User: A lysine sits between an isoleucine and a leucine on one helix of this site, a charge amid greasy side chains. The target is the flagella synthesis protein FlgN from Simiduia, and the binder is a 78-residue minibinder.

Target sequence: MATPLPFQIAKIIDQECRAASNLLQLLKRESVALSQRNIDELANIIEQKSQELVTLDQAGKQRHALLTQQKLPADDKHWRLLLSRCRDEKLLQLWQSLEQNIKRCKMENETNGKLLARSQRVLDRLTAVLKGQSADTSLYNQKGNHNAGKRTLTYAQA

Starting binder: MKKEIKKLAKFLLRFVSYFIAQVTSAYILYAYFKDHGGEVDDDDEGDFDEEDLEEAIENFQDLKDELEEILEELEEEE

Modelled complex:
Amino acid sequence: MATPLPFQIAKIIDQECRAASNLLQLLKRESVALSQRNIDELANIIEQKSQELVTLDQAGKQRHALLTQQKLPADDKHWRLLLSRCRDEKLLQLWQSLEQNIKRCKMENETNGKLLARSQRVLDRLTAVLKGQSADTSLYNQKGNHNAGKRTLTYAQA
Amino acid sequence: MKKEIKKLAKFLLRFVSYFIAQVTSAYILYAYFKDHGGEVDDDDEGDFDEEDLEEAIENFQDLKDELEEILEELEEEE
């Protein structure tokens, strides 16, 4: 039995909406876990993010395949064209809801990216200190005089 | 002293290795948003793009290599 095109579109968008909603919550949890240096929580989050990314990838491939069945180029512009051709207000509302969730995910992901980049600079600094090669410390010549242990780790979060 | 430096290096190595996984995940997610959202180009403020994530991955991998070298040197001094 042939499934009507609007129904096929709705199933794909609904799958993406659920995955995007789950991903948004994971990104918010990730932001908190990054701020707290909670490595165990980060491990849980990355596994769950991977599951949602697989779902989003599969949905994108399904959209691509549907465009090809309709003899359209497989890109975002033609997906929007296909949606408008259906003249189905429920589909447009679902797509708009997904777009809003995607924008929120993008914002959270950018915030998390900045936190990760900041942590990288701190880690570079700590590693340089461990190698005994820091251009901004006057204590470089104290390899026989151990005094670095008092304050090195307390500010690793900066 | 040598033992404490070794512990710190191992801790940092674990933390760096985990950050590589998180940055890689963020890279994949950014690629999805770019493909899904079309031509969303923030010419002023969107400075965390695909190239920034790629550079971060390379920097963390370099840092991992440095920490591994430190640990190898500390193991040899026994």
């Amino acid at each position: 039995m042939a499934t009507p095109l609007p129904f096929q579109i709705a199933k794909i968008i609904d799958q993406e909406c659920r995955a995007a909603s789950n991903l948004l919550q994971l990104l918010k949890r990730e932001s908190v876990a990054l701020s707290q240096r909670n490595i165990d929580e980060l491990a849980n989050i990355i596994e769950q993010k991977s599951q949602e990314l697989v779902t989003l990838d599969q949905a994108g491939k399904q959209r691509h395949a549907l465009l090809t069945q309709q003899k359209l180029p497989a890109d975002d512009k033609h997906w929007r064209l296909l949606l408008s051709r259906c003249r189905d207000e429920k589909l447009l509302q679902l797509w708009q809801s997904l777009e809003q969730n995607i924008k929120r995910c993008k914002m959270e992901n950018e915030t998390n990216g900045k936190l990760l980049a900041r942590s990288q600079r701190v880690l570079d600094r700590l590693t340089a200190v461990l190698k005994g090669q820091s251009a901004d410390t006057s204590l470089y010549n104290q390899k026989g005089n151990h005094n670095a242990g008092k304050r090195t780790l307390t500010y690793a979060q900066a | 002293m040598k033992k404490e430096i070794k512990k710190l290096a191992k801790f940092l190595l674990r933390f760096v290795s985990y950050f590589i996984a998180q940055v890689t995940s963020a890279y994949i997610l950014y690629a999805y948003f770019k493909d899904h959202g079309g031509e969303v180009d923030d010419d002023d403020e969107g400075d965390f793009d695909e190239e920034d994530l790629e550079e971060a991955i390379e920097n963390f991998q370099d840092l991992k290599d440095e920490l591994e070298e430190i640990l190898e040197e500390l193991e040899e001094e026994e």

How do they fit together?

Reply: The binder's first helix runs past that lysine, K49, and along the target's I46, L53, L116 and L123. Its second helix lies against the target's Q120 through K131. All structures and binding effects here are computed, and only experiments could confirm them. Each round is compared with the reference, the best design so far.

User: What does Y18→I do? The binder's tyrosine rests against the target's L42 and I46.

Reply: It is predicted to boost binding, and the variant becomes the reference. Isoleucine keeps L42 but gives up I46, while farther away the binder's Y32 leaves the target's I102. A compact, nonpolar side chain probably suits this hydrophobic patch better than a large ring with a hydroxyl.

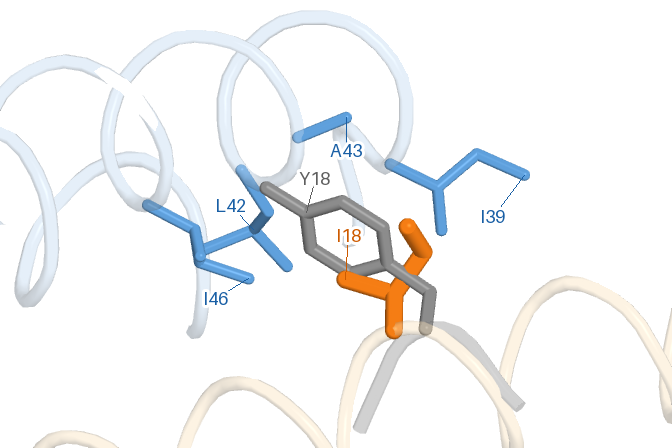
Y18→I near the target's I39, L42, A43 and I46, with the old side chain gray, the new one orange and target residues blue. Dashes in these pictures mark polar contacts in a single prediction; the description keeps to bonds found in a majority of the models.

User: And D41→E/E73→L? The binder's D41, in a loop, grazes the target's K106, and E73 grazes its S134.

Reply: Predicted binding is unchanged, so the reference stays. Neither new residue holds a steady contact, which suggests both positions are peripheral.

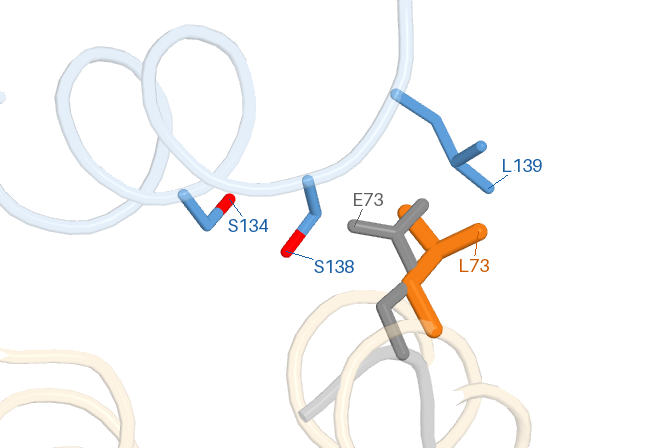
E73→L near the target's S134, S138 and L139.

User: D44→S changes a loop aspartate that forms a salt bridge with the target's K106 and sits near its E110.

Reply: Predicted binding holds level, and D44 is kept. Serine has no lasting contact with the target. Losing an attraction and a repulsion together may roughly cancel out.

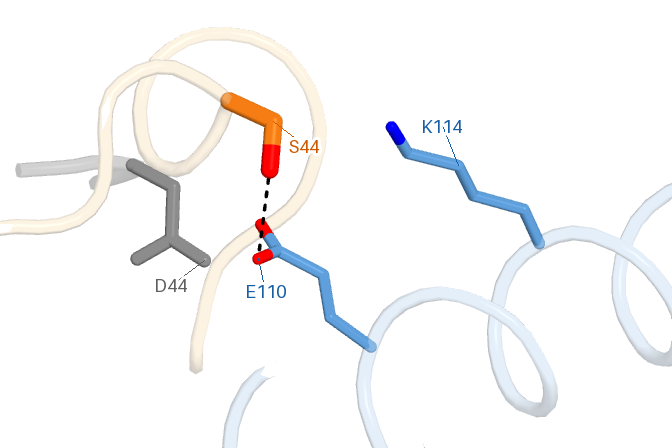
D44→S near the target's E110 and K114, with the old binder laid onto the new pose.

User: What about I5→Q, where the binder's isoleucine leans on the target's Q133?

Reply: It makes no real difference to predicted binding and is set aside. Glutamine leans on the target's L130 instead. This end of the helix seems to accept either polar or nonpolar character.

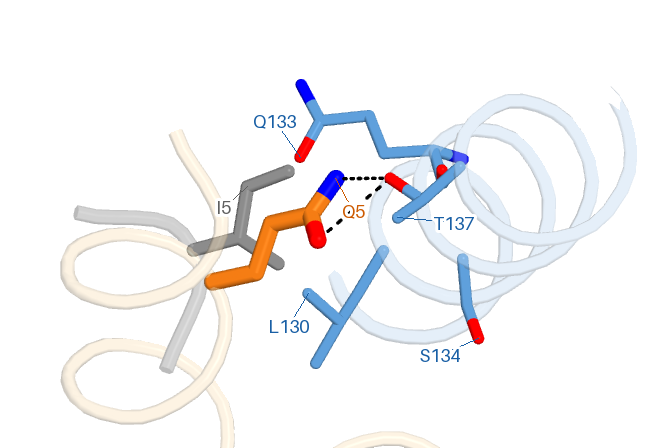
I5→Q near the target's L130, Q133, S134 and T137.

User: Take Y32→F/H36→K. The tyrosine hydrogen-bonds to the target's E16 and touches L56, while the histidine only brushes the target's R63 and D76.

Reply: Predicted binding is improved, and both substitutions join the reference. F32 lies against the target's L53, L56 and D57. K36 forms a salt bridge with E16, though it also sits near the positive R63. Plausibly the lysine takes over as the glutamate's partner while the ring settles among the leucines, but neither substitution is tested alone, so the credit cannot be divided.

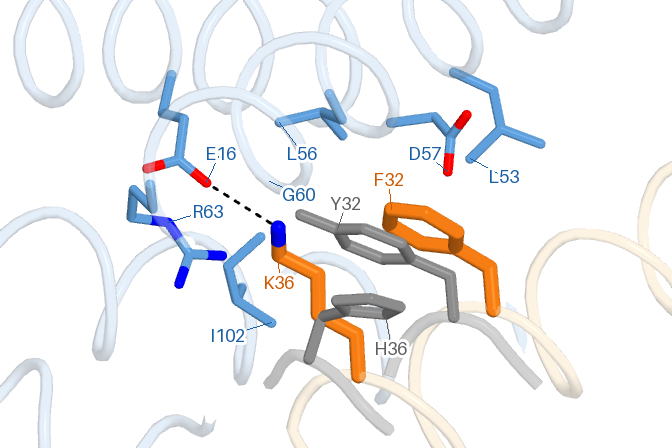
Y32→F/H36→K near the target's E16, L53, L56, D57 and R63.

User: How does L63→F fare? This leucine on the binder's second helix meets the target's L123, D124 and T127.

Reply: The substitution is predicted to diminish binding, so leucine stays. Phenylalanine reaches the same target residues, but the binder's nearby L67 loses T127. The bulkier ring may wedge the helices apart, although new contacts appear elsewhere.

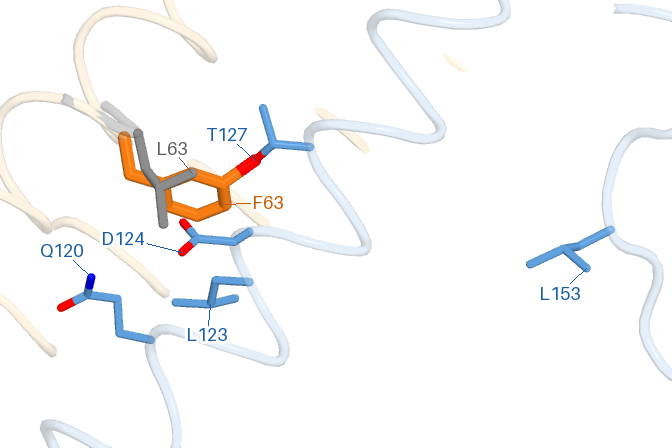
L63→F near the target's Q120, L123, D124 and T127.

User: E39→D shortens a binder loop residue that has no stable contact with the target.

Reply: Predicted binding is unaffected, and the reference stands. Aspartate keeps the charge and makes no stable contact either, so there is presumably little for the target to notice.

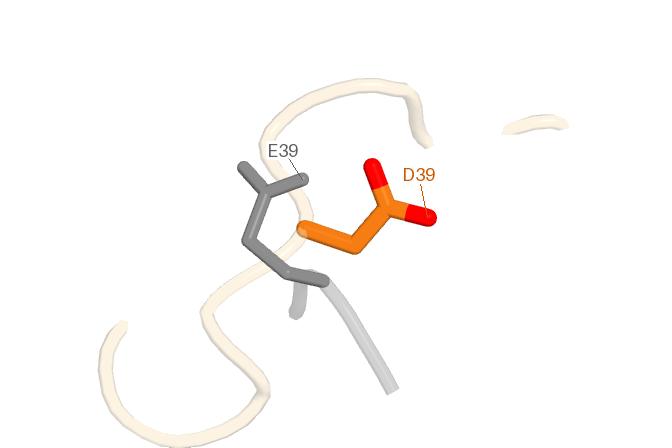
E39→D, with no target residue close enough to be drawn.

User: What happens with A21→K? The binder's alanine just skims the target's I46.

Reply: There is no appreciable change in predicted binding, and alanine remains. Lysine also only skims I46. Its long chain can probably point its charge toward solvent.

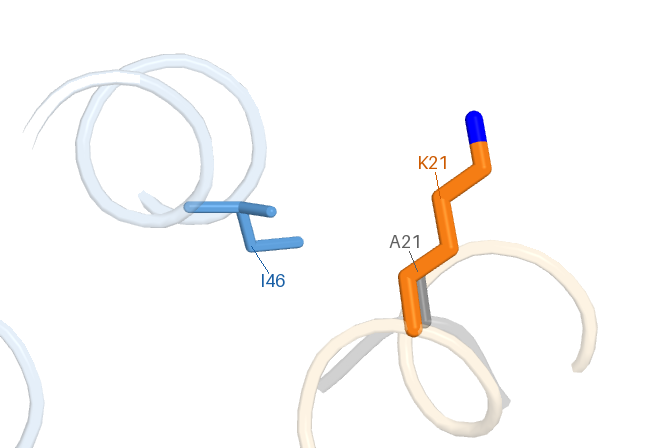
A21→K beside the target's I46.

User: Consider G37→A/E45→D. The glycine has a faint contact with the target's D76, and the glutamate forms a salt bridge with the target's K106.

Reply: Predicted binding comes out about the same, so neither is adopted. A37 has no steady contact, and D45 loses the bridge and lies near the target's negative E110. That looks unfavorable, but exposed ion pairs on a loop may count for little.

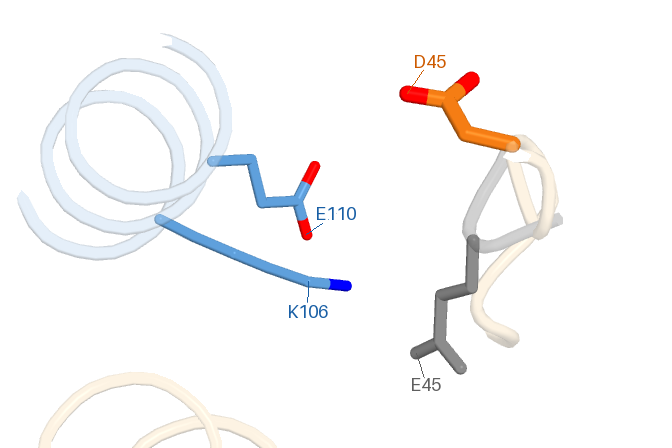
E45→D near the target's K106 and E110.

User: And L67→V, where the binder's leucine presses on the target's T127?

Reply: This leaves predicted binding where it is, and L67 is retained. Valine only just reaches T127 and L130, while the binder's A9 and L12 pick up contacts with L130 and T127, respectively, perhaps compensating.

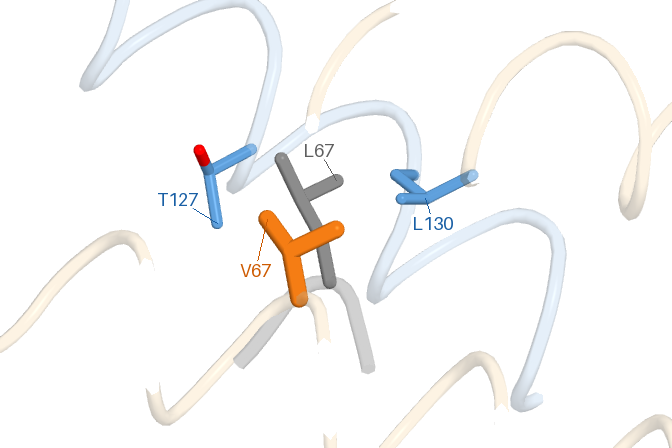
L67→V near the target's T127 and L130.

User: E66→D alters a binder glutamate at the fringe of the target's T127 and K131.

Reply: Predicted binding is unchanged, and the reference keeps E66. Aspartate does form a salt bridge with K131, but water probably competes well for charges at this edge.

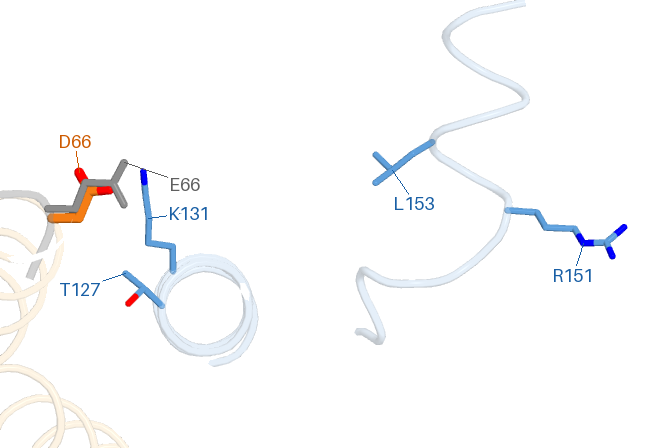
E66→D near the target's T127, K131, R151 and L153.

User: What of K2→R? The binder's lysine hardly reaches the target's T137.

Reply: No shift in binding is predicted, so it is not carried forward. Arginine rests more fully on T137, but a contact at the binder's flexible tip likely adds little.

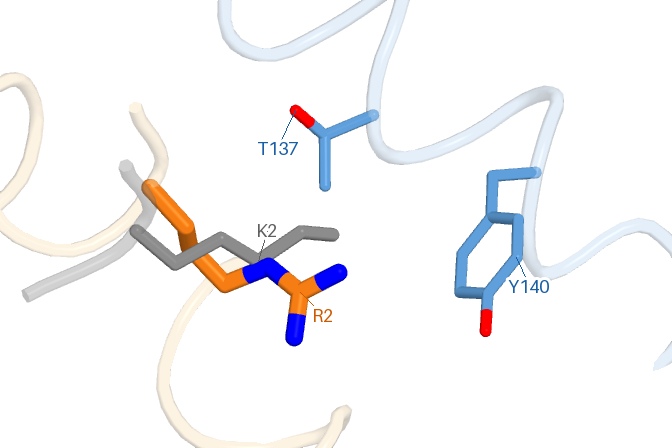
K2→R near the target's T137 and Y140.

User: Suppose I28→T/F48→L. The isoleucine glances off the target's L53, and the loop phenylalanine covers the target's G113 and K114.

Reply: The pair is neutral for predicted binding, and the reference stays. T28 is just as marginal, while L48 covers the same residues and adds the target's E110. An aromatic ring seems unnecessary there.

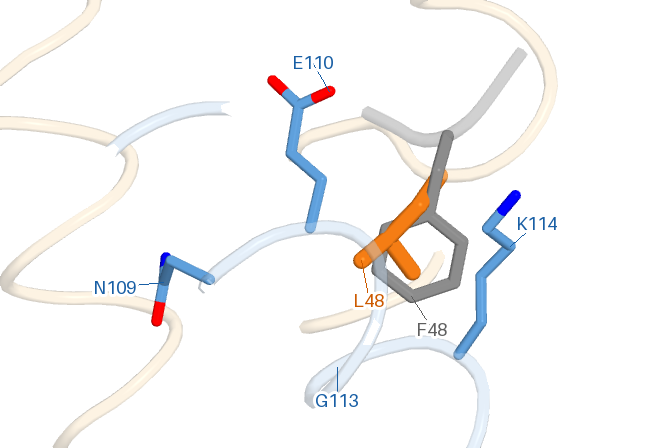
F48→L near the target's N109, E110, G113 and K114.

User: How about Q22→A? The binder's glutamine hydrogen-bonds to the target's E30 and lies against L42, I46 and L116.

Reply: It is predicted to boost binding, and A22 enters the reference. Alanine loses E30 but keeps those hydrophobic neighbors. The binder's I18 gains the target's A43, F19 gains L42, and L12 gains T127. A small side chain probably lets the helix seat more closely and avoids burying a polar amide, which could outweigh the hydrogen bond.

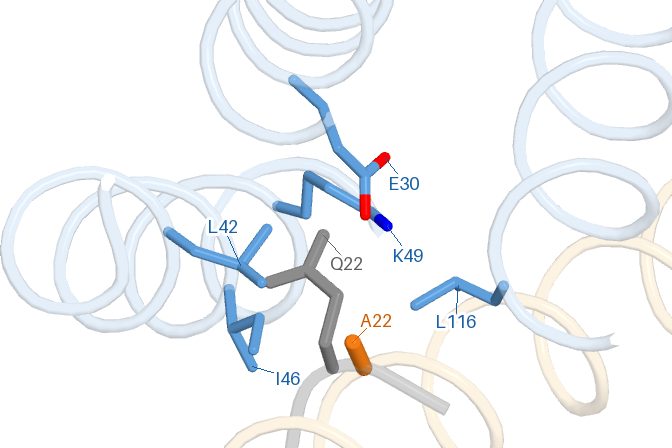
Q22→A among the target's E30, L42, I46, K49 and L116.

User: R14→I replaces a binder arginine that touches the target's I39 and forms a salt bridge with D40.

Reply: Predicted binding stays about level, so arginine is kept. Isoleucine loses the bridge and scarcely reaches I39. This ion pair appears dispensable.

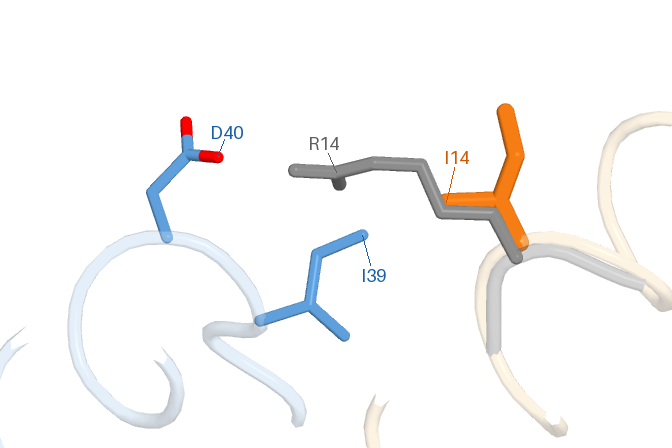
R14→I near the target's I39 and D40.

User: What does L29→D do? The binder's leucine sits against the target's L23, L53 and N109.

Reply: Predicted binding is sharply reduced, and L29 stays. Aspartate forms a salt bridge with the target's K49 and keeps N109, but loses both leucines, and the binder's A22 slips off I46. Stripping water from a carboxylate in this greasy spot probably costs far more than the lysine repays.

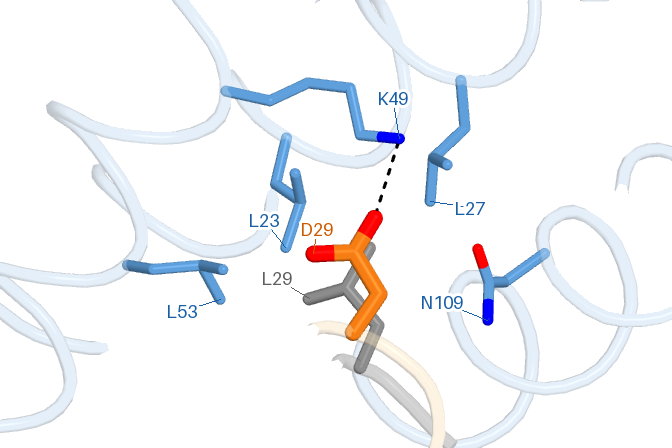
L29→D among the target's L23, L27, K49, L53 and N109.

User: And F15→Y? The binder's ring contacts the target's R37, I39 and L123.

Reply: The effect on predicted binding is negligible, and phenylalanine remains. Tyrosine keeps I39 and L123 but not R37. The ring likely does the work, with room for a hydroxyl.

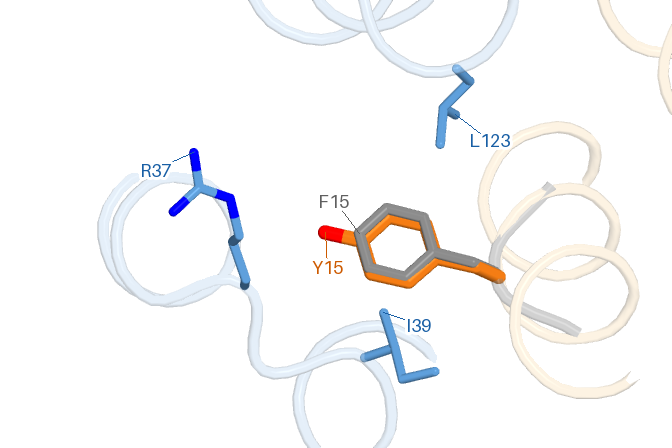
F15→Y near the target's R37, I39 and L123.

User: V23→S changes a binder valine that rests on the target's L116.

Reply: Predicted binding is essentially the same, so the reference holds. Serine keeps only a light touch on L116. The binder's F19 and A22 also cover that leucine in the reference, which may explain the tolerance.

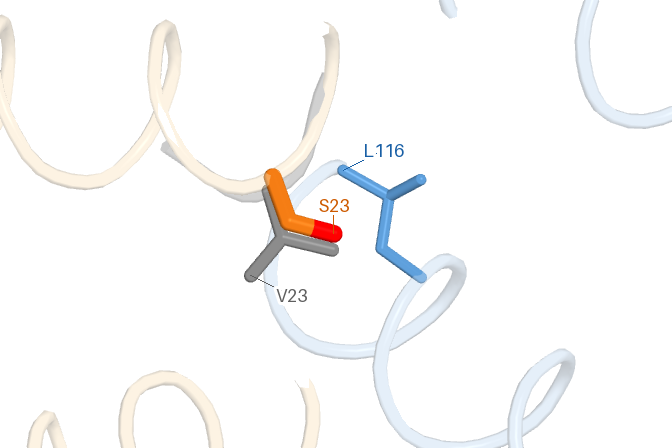
V23→S beside the target's L116.

User: What about A9→N, where the binder's alanine grazes the target's L130?

Reply: Predicted binding is unchanged, and the substitution is dropped. Asparagine makes fuller contact with L130, but a polar amide probably gains little from a leucine.

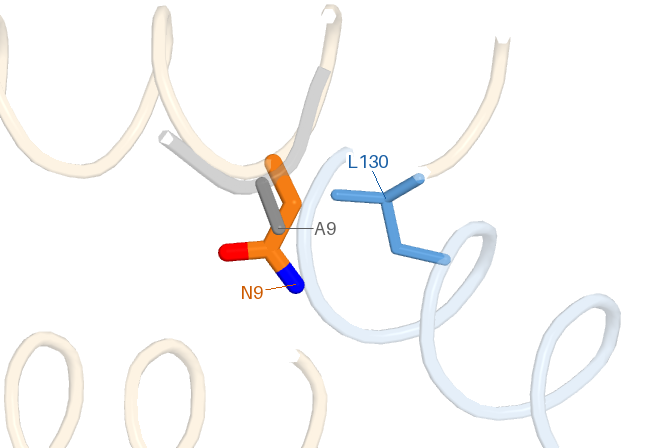
A9→N beside the target's L130.

User: Which design comes out best?

Reply: The one carrying Y18→I/Q22→A/Y32→F/H36→K. Its predicted binding is greatly improved over the start, and its interface is modelled with confidence.

Best design: MKKEIKKLAKFLLRFVSIFIAAVTSAYILYAFFKDKGGEVDDDDEGDFDEEDLEEAIENFQDLKDELEEILEELEEEE

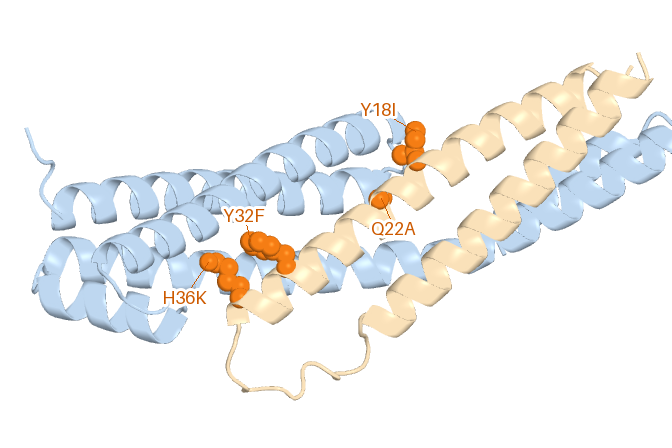
The whole final complex, with the target pale blue, the binder pale orange and the side chains that differ from the start as orange spheres.

User: So what does this target want from a binder?

Reply: The predictions favor a closely fitted hydrophobic stripe along the binder's first helix. That means compact isoleucine at 18 by the target's L42, small alanine at 22 against L42, I46 and L116, and leucine at 29 against L23 and L53. Phenylalanine at 32 and lysine at 36 are favored as a pair, with the ring on the target's L53 and L56 and the charge at E16. Position 15 accepts either phenylalanine or tyrosine, and on the second helix, position 63 prefers leucine to phenylalanine against the target's L123 and T127. The binder's L12, F19, F33 and F60 also line the modelled interface, though no round tests them.

The predictions argue against extra bulk at binder positions 18, 22 and 63, and most strongly against aspartate at 29, even with the target's K49 available as a partner. Salt bridges gained or lost in the loop or at the rim barely move predicted binding, so the fit of the hydrophobic core deserves attention first.